# Editing a nanobody against a Flavobacteriaceae phage protein

Target, a phage protein from Flavobacteriaceae (possibly a single domain): MADTKHTTFKEITKDQISNWKKTKTGLRQIEVPVDGGEPAKFIICKPTRNLLPSITQYGKDENIEALNRLLVTNCVLGGDMLYMDDDSGDMAVYLAVLAEVGKLMQAKGVISKII

Starting binder, a 124-residue nanobody: QVQLVESGGGLVQTGDSLRLSCAASGRTFSRLVMGWFRQAPGKERELVAAISPGLGYTYYADFAKGRFTISRDNAKNMLYLRMSSLKPEDTAVYYCAASRRVRSLLLQESDDYWGQGTQVTVSS

Structure prediction before any mutation:
């Protein structure tokens, strides 16, 4: 895959973050503990609503690999990407990153009343 | 098991380029995260660059960015490091290393595979 993402957190510049603040929503810096090492760090953003048809279809098809790939491709802007490798990476880091992306898609405290 | 043999080191001048190679034996090369480390006399061994086997993500230390390129050839079981714009401070023994897991490689754990090293000397 020709990947334009920054593949280490340290290479992400303040200018790049400023550009992302202008073009993306829900920017978050996340830090995932790594046992015995420095935390793995990433910049993520909120999924756009235009991804919803694909998210729904992959969920319906039970195609978790495609769903996760879609979310990483669109919502993980950069970071310590070695940990995200599908073969040699770290499962806990990968799942933690996806969980944080998932939190950005969820509304909290929804109130529902019969009228 | 995996055996790693580095080659391509030598004496060069400031500004020169050099390509290091690492030949790996074993059927599991395509599943290993690979990296180059270096150690100058009296200094701790430090990561230079790494490349993952699946998606091909790369890492470069700050001193290597823009000057060094890591690559791998799974068909030939080879790892490469192309070094350009070499400086005297790049003088070190360069080691090829491999692990099944990124975390293990980055922490230089005892179950990682290591080559014996190749000397790179950059004269001013």
């Amino acid at each position: 895959m020709a990947d334009t993402k920054h593949t280490t957190f340290k290479e992400i510049t303040k200018d790049q973050i400023s550009n992302w603040k202008k073009t993306k929503t829900g920017l978050r810096q996340i830090e995932v503990p790594v046992d015995g090492g420095e935390p793995a760090k990433f910049i993520i953003c909120k999924p756009t609503r235009n991804l919803l048809p694909s998210i729904t279809q992959y969920g319906k098809d039970e195609n978790i690999e495609a769903l996760n790939r879609l979310l990483v491709t669109n919502c993980v802007l950069g970071g310590d990407m070695l940990y995200m490798d599908d073969d040699s990476g770290d499962m806990a880091v990968y799942l933690a990153v996806l969980a944080e992306v998932g939190k950005l898609m969820q509304a909290k405290g929804v109130i529902s009343k019969i009228i | 098991q995996v055996q790693l043999v580095e080659s391509g080191g030598g004496l060069v001048q400031t500004g020169d380029s050099l390509r290091l190679s690492c030949a790996a034996s074993g059927r599991t090369f395509s599943r290993l995260v690979m990296g180059w480390f270096r150690q100058a006399p009296g200094k701790e061994r430090e990561l230079v660059a790494a490349i993952s086997p699946g998606l091909g993500y790369t890492y470069y230390a700050d001193f290597a960015k823009g000057r060094f390129t890591i690559s791998r050839d799974n068909a030939k079981n080879m790892l490469y490091l192309r070094m350009s714009s070499l400086k005297p401070e790049d003088t070190a023994v360069y080691y090829c290393a491999a692990s099944r897991r990124v975390r293990s490689l980055l922490l230089q754990e005892s179950d990682d595979y290591w080559g014996q090293g190749t000397q790179v000397t950059v004269s001013s």

The target site combines the helical stretch Met81–Met84, the acidic loop Asp85–Asp86–Asp87 followed by Ser88, and flanking patches at Thr7–Lys10 and Val34–Gly36. The binder's CDR2 lies along the helix and Asp85, CDR3 reaches from Leu82 and Tyr83 toward Gly36, and CDR1 meets Asp87 and Ser88. Numbering is sequential along each chain, with no antibody scheme applied.

All structures and binding effects here are computed; none are measured. Each step edits the parent sequence, meaning the best design so far.

## Step 1: p.Ser52Thr and p.Gly54Ser

With p.Ser52Thr and p.Gly54Ser, the binder is predicted to come out ahead of the starting sequence. In CDR2, Thr52 keeps the hydrogen bond to target Asp85 and, a methyl group larger, also reaches target Leu82. Ser54 retains glycine's backbone bond to target Asp85 and adds a hydrogen bond to Asp86. Small hydroxyl side chains plausibly suit these carboxylates, and both edits carry forward.

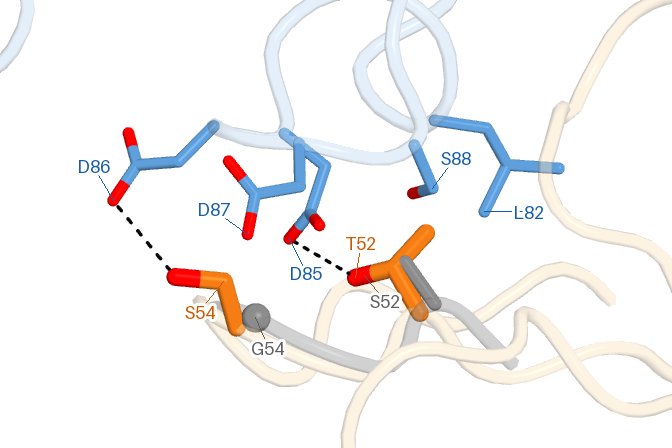
p.Ser52Thr and p.Gly54Ser beside target Leu82 and Asp85–Ser88, with old side chains gray, new ones orange and target residues blue. Here and below, any dashes link polar atoms that lie close in one sampled model; some don't hold up in repeat predictions, and the text doesn't count them.

## Step 2: p.Tyr59Ser and p.Leu107Pro

Applied to the parent sequence, p.Tyr59Ser and p.Leu107Pro strongly disfavor predicted binding. Binder Tyr59 rests against target Thr8 and Leu82, and binder Leu107 against target Gly36, but the variant cannot be placed reliably. Serine may leave a gap, or proline may distort CDR3. The pair is dropped.

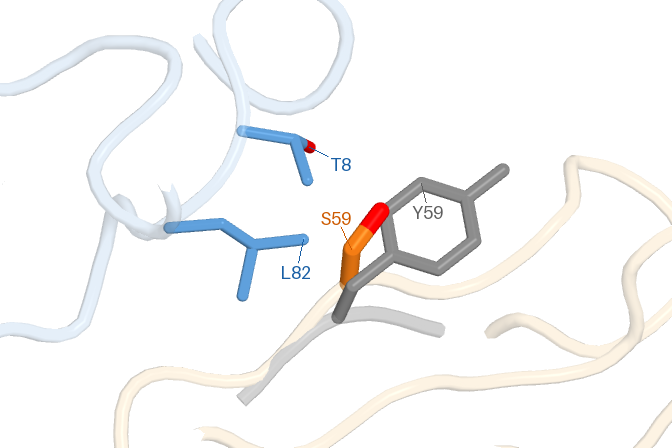
p.Tyr59Ser near target Thr8 and Leu82.

## Step 3: p.Pro53Gly and p.Leu55Phe

Benchmarked against the parent sequence, the p.Pro53Gly and p.Leu55Phe variant ranks higher for predicted binding. Binder position 53 gives up contact with target Ser88 and only grazes Asp85. Phe55 keeps leucine's contacts with target Asp85 and Asp86 and extends to Arg69, which also gains a hydrogen bond from binder Tyr57. Glycine's flexibility or the ring's reach could be responsible. Both edits carry forward.

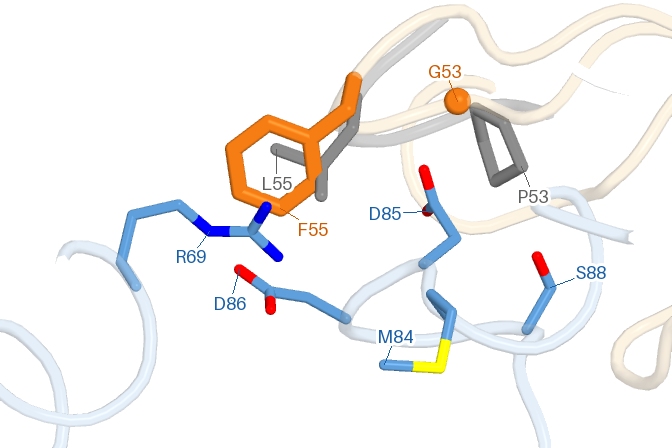
p.Pro53Gly and p.Leu55Phe with target Arg69, Asp85, Asp86 and Ser88.

## Step 4: p.Gly53Leu and p.Ser54Asp

When p.Gly53Leu and p.Ser54Asp enter the parent sequence, modelled binding declines sharply. Binder Leu53 adds bulk but only brushes the target. Asp54 replaces a hydroxyl bonded to target Asp85 with a negative charge close to Asp85, Asp86 and Asp87. Repulsion likely contributes, despite a new bond to the Asp87 backbone. Neither edit is kept.

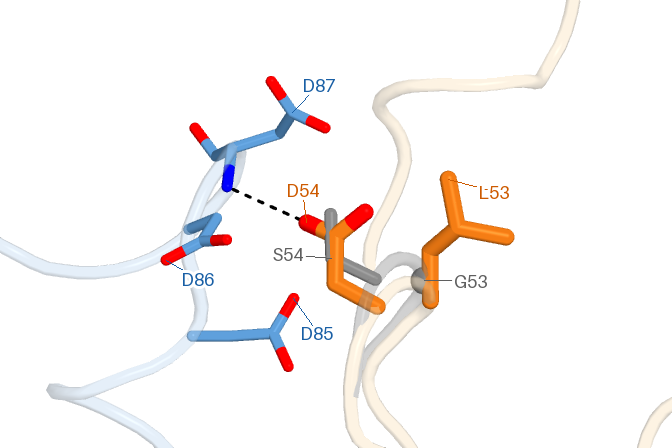
p.Gly53Leu and p.Ser54Asp beside target Asp85–Asp87.

## Step 5: p.Phe55Leu and p.Leu107Gln

The binder with p.Phe55Leu and p.Leu107Gln is predicted to be a hit comparable to the parent sequence. Binder Leu55 stays against target Asp85 and Asp86, but the Arg69 contacts disappear, as do binder Ser54's bonds to Asp85. In CDR3, Gln107 keeps the contact with target Gly36 and bonds to the Asp35 backbone. Gains and losses may cancel, and the parent stands.

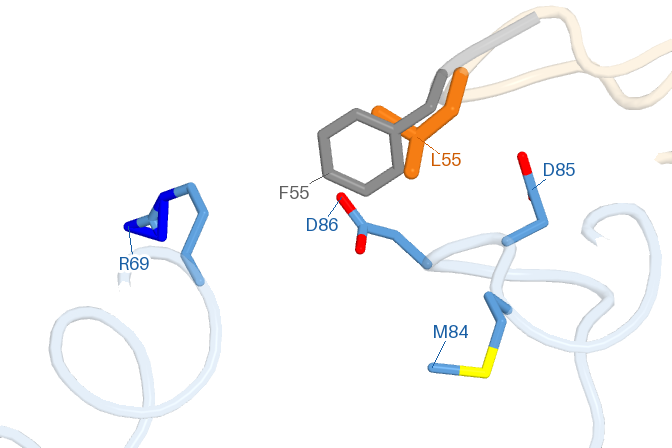
p.Phe55Leu with target Arg69, Asp85 and Asp86.

## Step 6: p.Gly53Leu and p.Arg103Ile

If p.Gly53Leu and p.Arg103Ile are tested, the variant is expected to fall far behind the parent sequence. Binder Leu53 again finds little to touch. In CDR3, Ile103 keeps the contact with target Val34 and adds Tyr83, but cannot make arginine's hydrogen bond to the Asp35 backbone. Losing a positive charge near an acidic surface may also hurt. Both edits are dropped.

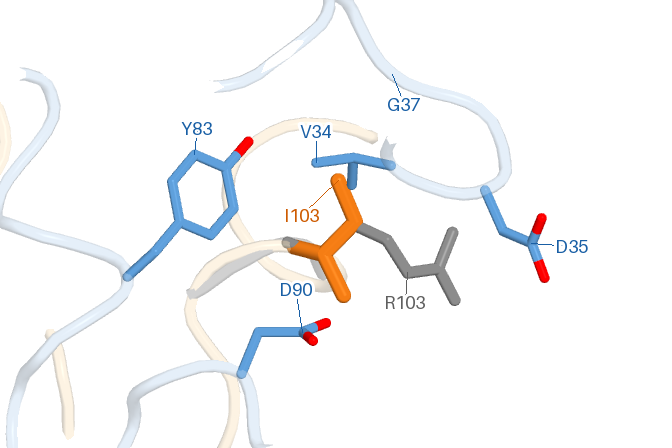
p.Arg103Ile among target Val34, Asp35 and Tyr83.

## Step 7: p.Arg31Lys and p.Phe55Asn

Applied to the parent sequence, p.Arg31Lys and p.Phe55Asn favor binding in the prediction. In CDR1, Lys31 sits against target Asp87 as arginine did. Binder Asn55 gives up target Arg69, keeps the backbone bond to Asp85 and adds a hydrogen bond to the Asp86 backbone. A compact amide may suit this polar loop, though neither edit is isolated. Both carry forward.

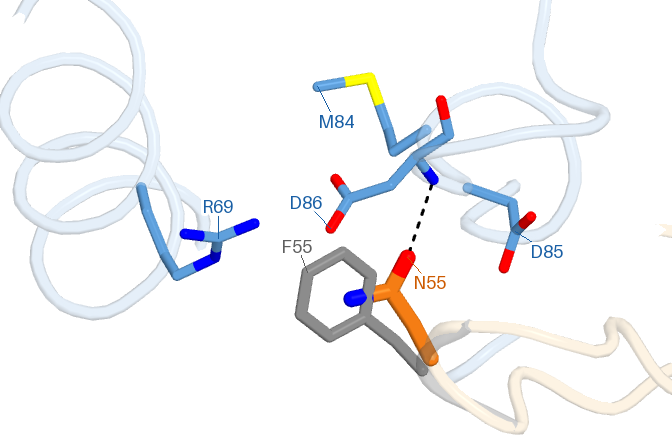
p.Phe55Asn with target Arg69, Asp85 and Asp86.

## Step 8: p.Thr52His and p.Val102Trp

Benchmarked against the parent sequence, the p.Thr52His and p.Val102Trp variant ranks far lower for predicted binding. Binder Thr52 and Val102 both touch target Leu82, and Val102 also meets Tyr83 and pairs its backbone with Ser88. No dependable binding arrangement emerges for the variant, perhaps because rings overfill this central space. The parent stands.

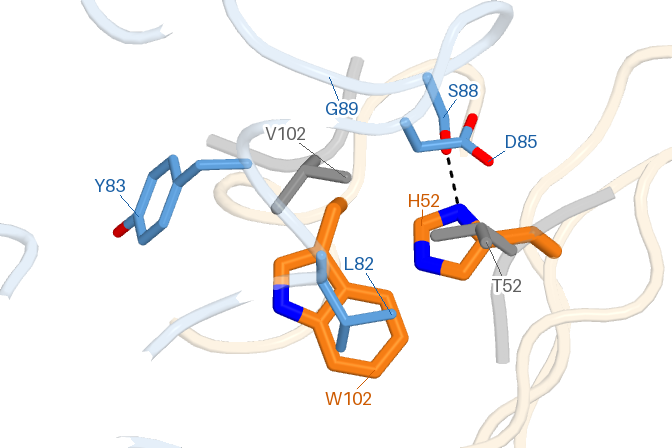
p.Thr52His and p.Val102Trp near target Leu82, Tyr83, Asp85 and Ser88.

## Step 9: p.Gly53Thr and p.Tyr57Arg

When p.Gly53Thr and p.Tyr57Arg are introduced, predicted binding drops steeply. Binder Gly53 skims target Asp85, while Tyr57 covers target Met81, Leu82, Met84 and Asp85. The variant's position on the target is uncertain. Arginine may be a poor cover for this largely nonpolar patch, and threonine may constrain CDR2. Neither is kept.

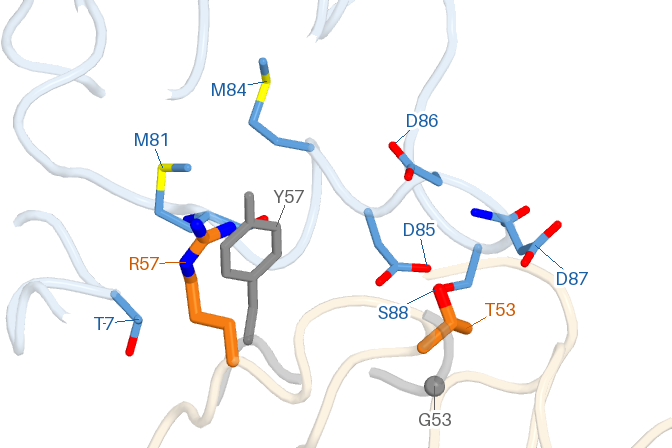
p.Gly53Thr and p.Tyr57Arg laid onto the parent's pose, near target Met81, Met84 and Asp85.

## Step 10: p.Thr58Tyr and p.Tyr59Met

The binder with p.Thr58Tyr and p.Tyr59Met is a predicted hit about equal to the parent sequence. In CDR2, Tyr58 loses threonine's hydrogen bonds to target Thr7 and makes only glancing contacts. Met59 preserves the contacts with target Thr8 and Leu82, suggesting that nonpolar bulk can stand in for the ring. The parent is unchanged.

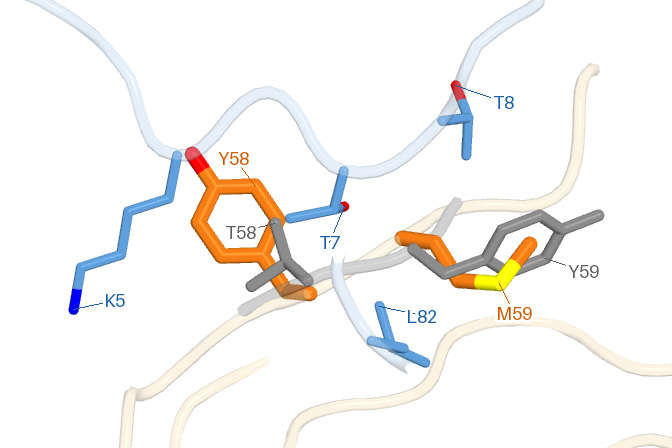
p.Thr58Tyr and p.Tyr59Met with target Lys5, Thr7, Thr8 and Leu82.

## Step 11: p.Ser54His and p.Arg103Thr

With p.Ser54His and p.Arg103Thr, the binder is expected to finish behind the parent sequence. Binder Ser54 now bonds to target Asp85 and Asp87; His54 keeps these bonds and adds Asp86. Thr103 trades target Val34 and the Asp35 backbone bond for Tyr83 and Asp90, while binder Leu106 leaves target Leu82. The CDR3 losses may outweigh the gain, and both edits are dropped.

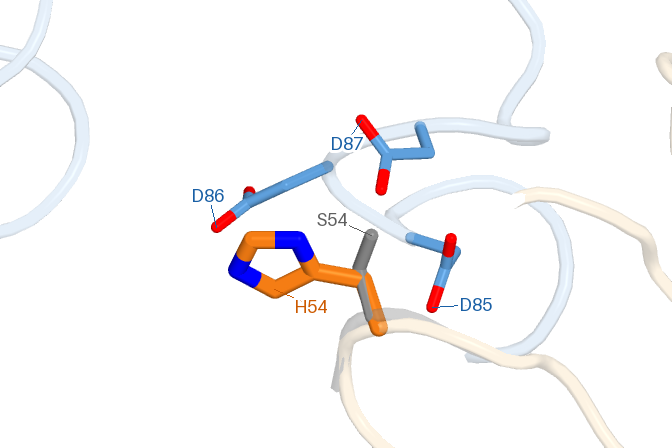
p.Ser54His beside target Asp85–Asp87.

## Step 12: p.Tyr57Met and p.Thr58Tyr

Applied to the parent sequence, p.Tyr57Met and p.Thr58Tyr heavily disfavor modelled binding. Binder Met57 holds target Met81 and Leu82 but loses Met84 and Asp85. Tyr58 exchanges the bonds to target Thr7 for contact with Thr4 and His6. Since Tyr58 was tolerated in step 10, losing Tyr57's broad ring is the likelier cause. The parent stands.

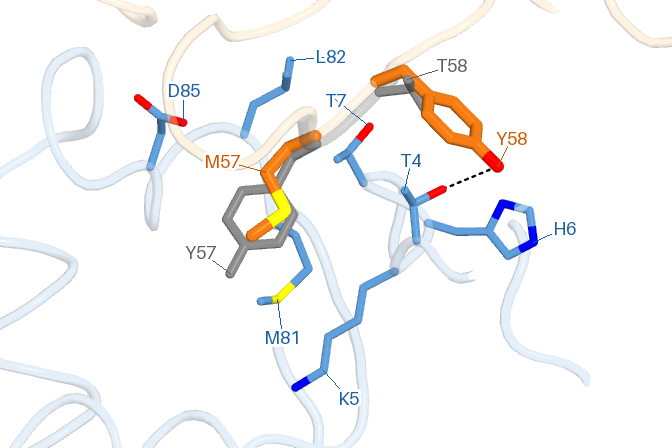
p.Tyr57Met and p.Thr58Tyr with target Thr4–Thr7, Met81, Leu82 and Asp85.

## Step 13: p.Gly53Ile and p.Val102Ile

Against the parent sequence, the p.Gly53Ile and p.Val102Ile variant ranks lower for predicted binding. Binder Ile53 makes no lasting target contact. Ile102 keeps target Leu82, Tyr83 and the Ser88 backbone bond, and reaches Gly89. Binder Leu106 and Leu107, however, lose target Leu82 and Gly36, so extra bulk may displace the loops. Neither edit is kept.

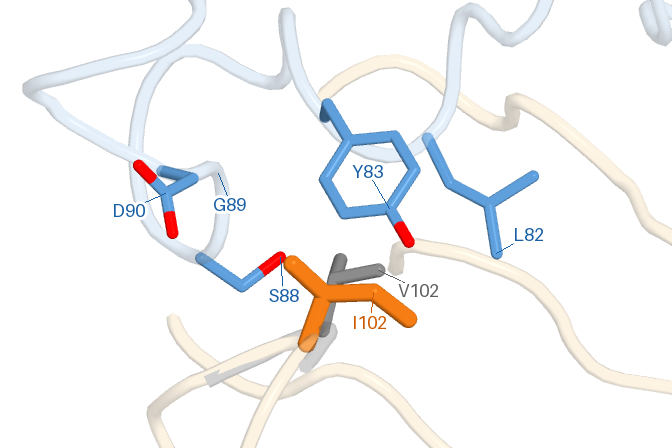
p.Val102Ile among target Leu82, Tyr83, Ser88 and Gly89.

## Step 14: p.Ser54Glu and p.Asn55Val

When p.Ser54Glu and p.Asn55Val are introduced, computed binding falls markedly. Binder Glu54 has no stable target contact and Val55 only skims target Asp85, so both positions lose their hydrogen bonds to the acidic loop. Charge repulsion and valine's lack of a polar group could both contribute. The pair is dropped.

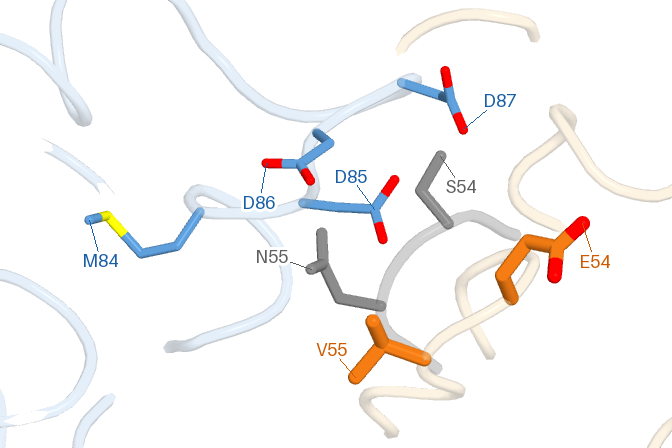
p.Ser54Glu and p.Asn55Val beside target Asp85–Asp87.

## Step 15: p.Gly53Ser and p.Val102Leu

The binder with p.Gly53Ser and p.Val102Leu is predicted to be a much weaker hit than the parent sequence. Binder Ser53 gains hydrogen bonds to target Asp85 and Ser88, and Lys31 forms a salt bridge with target Asp87. Leu102 keeps its backbone bond to target Ser88 but no longer nestles against it, and binder Leu106 leaves target Leu82. These contacts do not explain so large a drop. The parent stands.

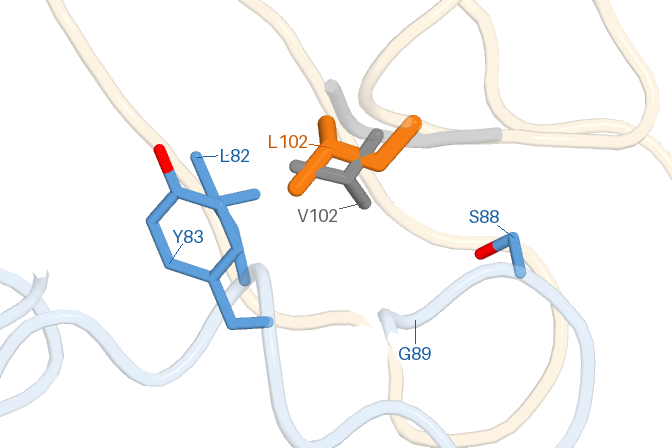
p.Val102Leu with target Leu82, Tyr83 and Ser88.

## Step 16: p.Asn55Leu and p.Arg100Pro

If p.Asn55Leu and p.Arg100Pro are tested, the variant is predicted to trail the parent sequence. Binder Leu55 touches target Asp85 and Asp86 but lacks asparagine's bond to the Asp86 backbone. In CDR3, Pro100 grazes target Asp87 and Ser88 as arginine did. The lost bond or the lost charge may matter, and neither edit is kept.

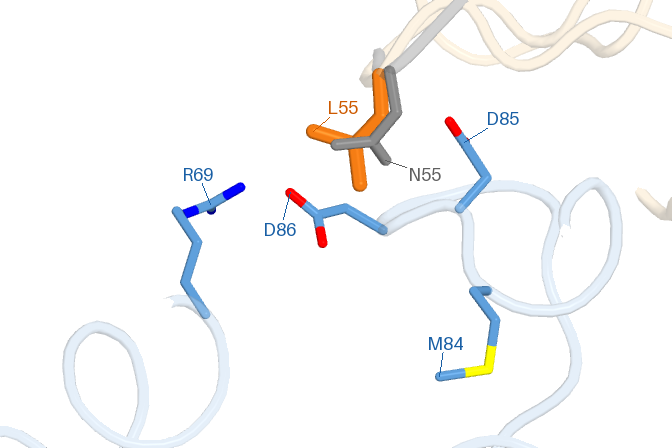
p.Asn55Leu near target Asp85 and Asp86.

## Step 17: p.Ser54Asp and p.Leu106Ile

Applied to the parent sequence, p.Ser54Asp and p.Leu106Ile disfavor predicted binding. Binder Asp54 loses serine's hydrogen bonds and puts a like charge beside target Asp86 and Asp87. In CDR3, Ile106 keeps target Tyr83 but loses Leu82. Repulsion and poorer nonpolar fit are both plausible, and the edits are dropped.

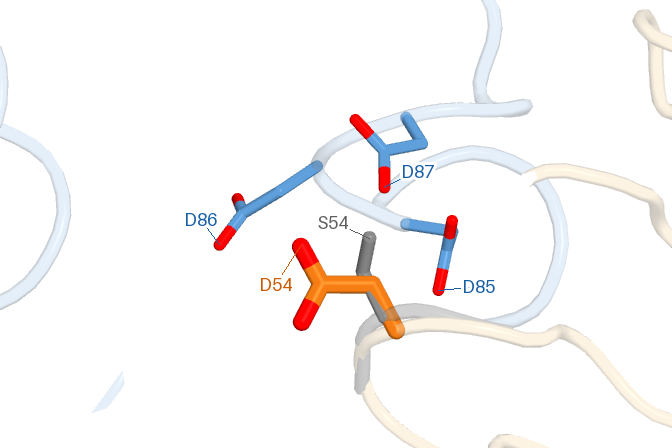
p.Ser54Asp beside target Asp85–Asp87.

## Step 18: p.Thr52Ser and p.Asn55Leu

Benchmarked against the parent sequence, the p.Thr52Ser and p.Asn55Leu variant ranks lower for modelled binding. Binder Ser52 still bonds to target Asp85 but loses Leu82, as does binder Leu106. Leu55 again lacks the bond to the target Asp86 backbone. Both the methyl group and the amide may be useful, and the parent stands.

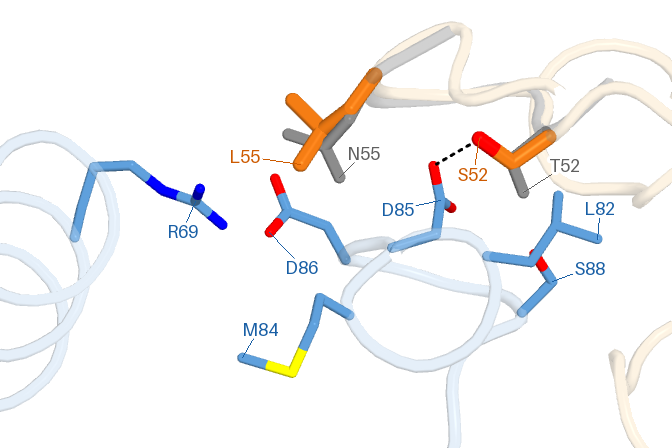
p.Thr52Ser and p.Asn55Leu with target Leu82, Asp85 and Asp86.

## The resulting design

The best design comes from step 7 and differs from the start by p.Arg31Lys, p.Ser52Thr, p.Pro53Gly, p.Gly54Ser and p.Leu55Asn. Its predicted binding is far better than the starting binder's, and its interface is modelled with confidence.

Final sequence: QVQLVESGGGLVQTGDSLRLSCAASGRTFSKLVMGWFRQAPGKERELVAAITGSNGYTYYADFAKGRFTISRDNAKNMLYLRMSSLKPEDTAVYYCAASRRVRSLLLQESDDYWGQGTQVTVSS

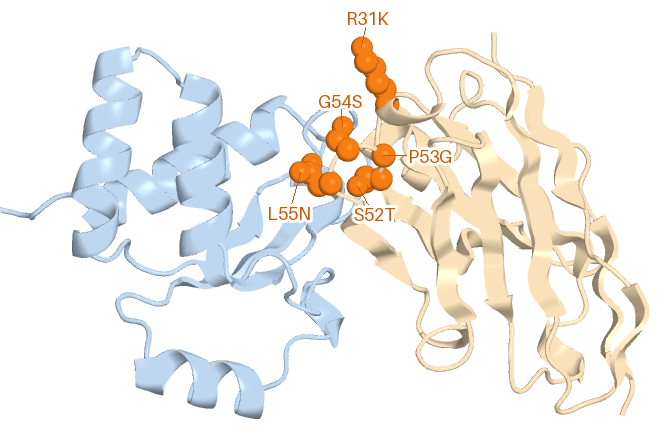
The final complex, with the target pale blue, the binder pale orange and side chains that differ from the start as orange spheres.

## What this target wants from a binder

Because edits come in pairs, each single-position preference is an inference. At the target's acidic loop, the predictions favor small, neutral hydrogen-bonding side chains: binder Thr52, Ser54 and Asn55, all engaging target Asp85. They favor glycine at binder position 53, since every variant replacing it ranks lower, even when new hydrogen bonds form.

Over target Met81–Met84, the predictions favor closely fitted nonpolar surfaces: a broad ring at binder position 57, compact valine at 102 and leucine at 106. Binder Arg103 supplies a long, positive side chain that bonds to the target Asp35 backbone, with Lys31 against target Asp87 and Asp62 paired with target Lys10. The edges appear more forgiving, accepting binder Tyr58 with Met59, or Gln107 with Leu55, without predicted gain.

The predictions argue against acidic residues at binder position 54, added bulk at 52, 53 or 102, replacing Tyr57 or Arg103, and combining serine at 59 with proline at 107.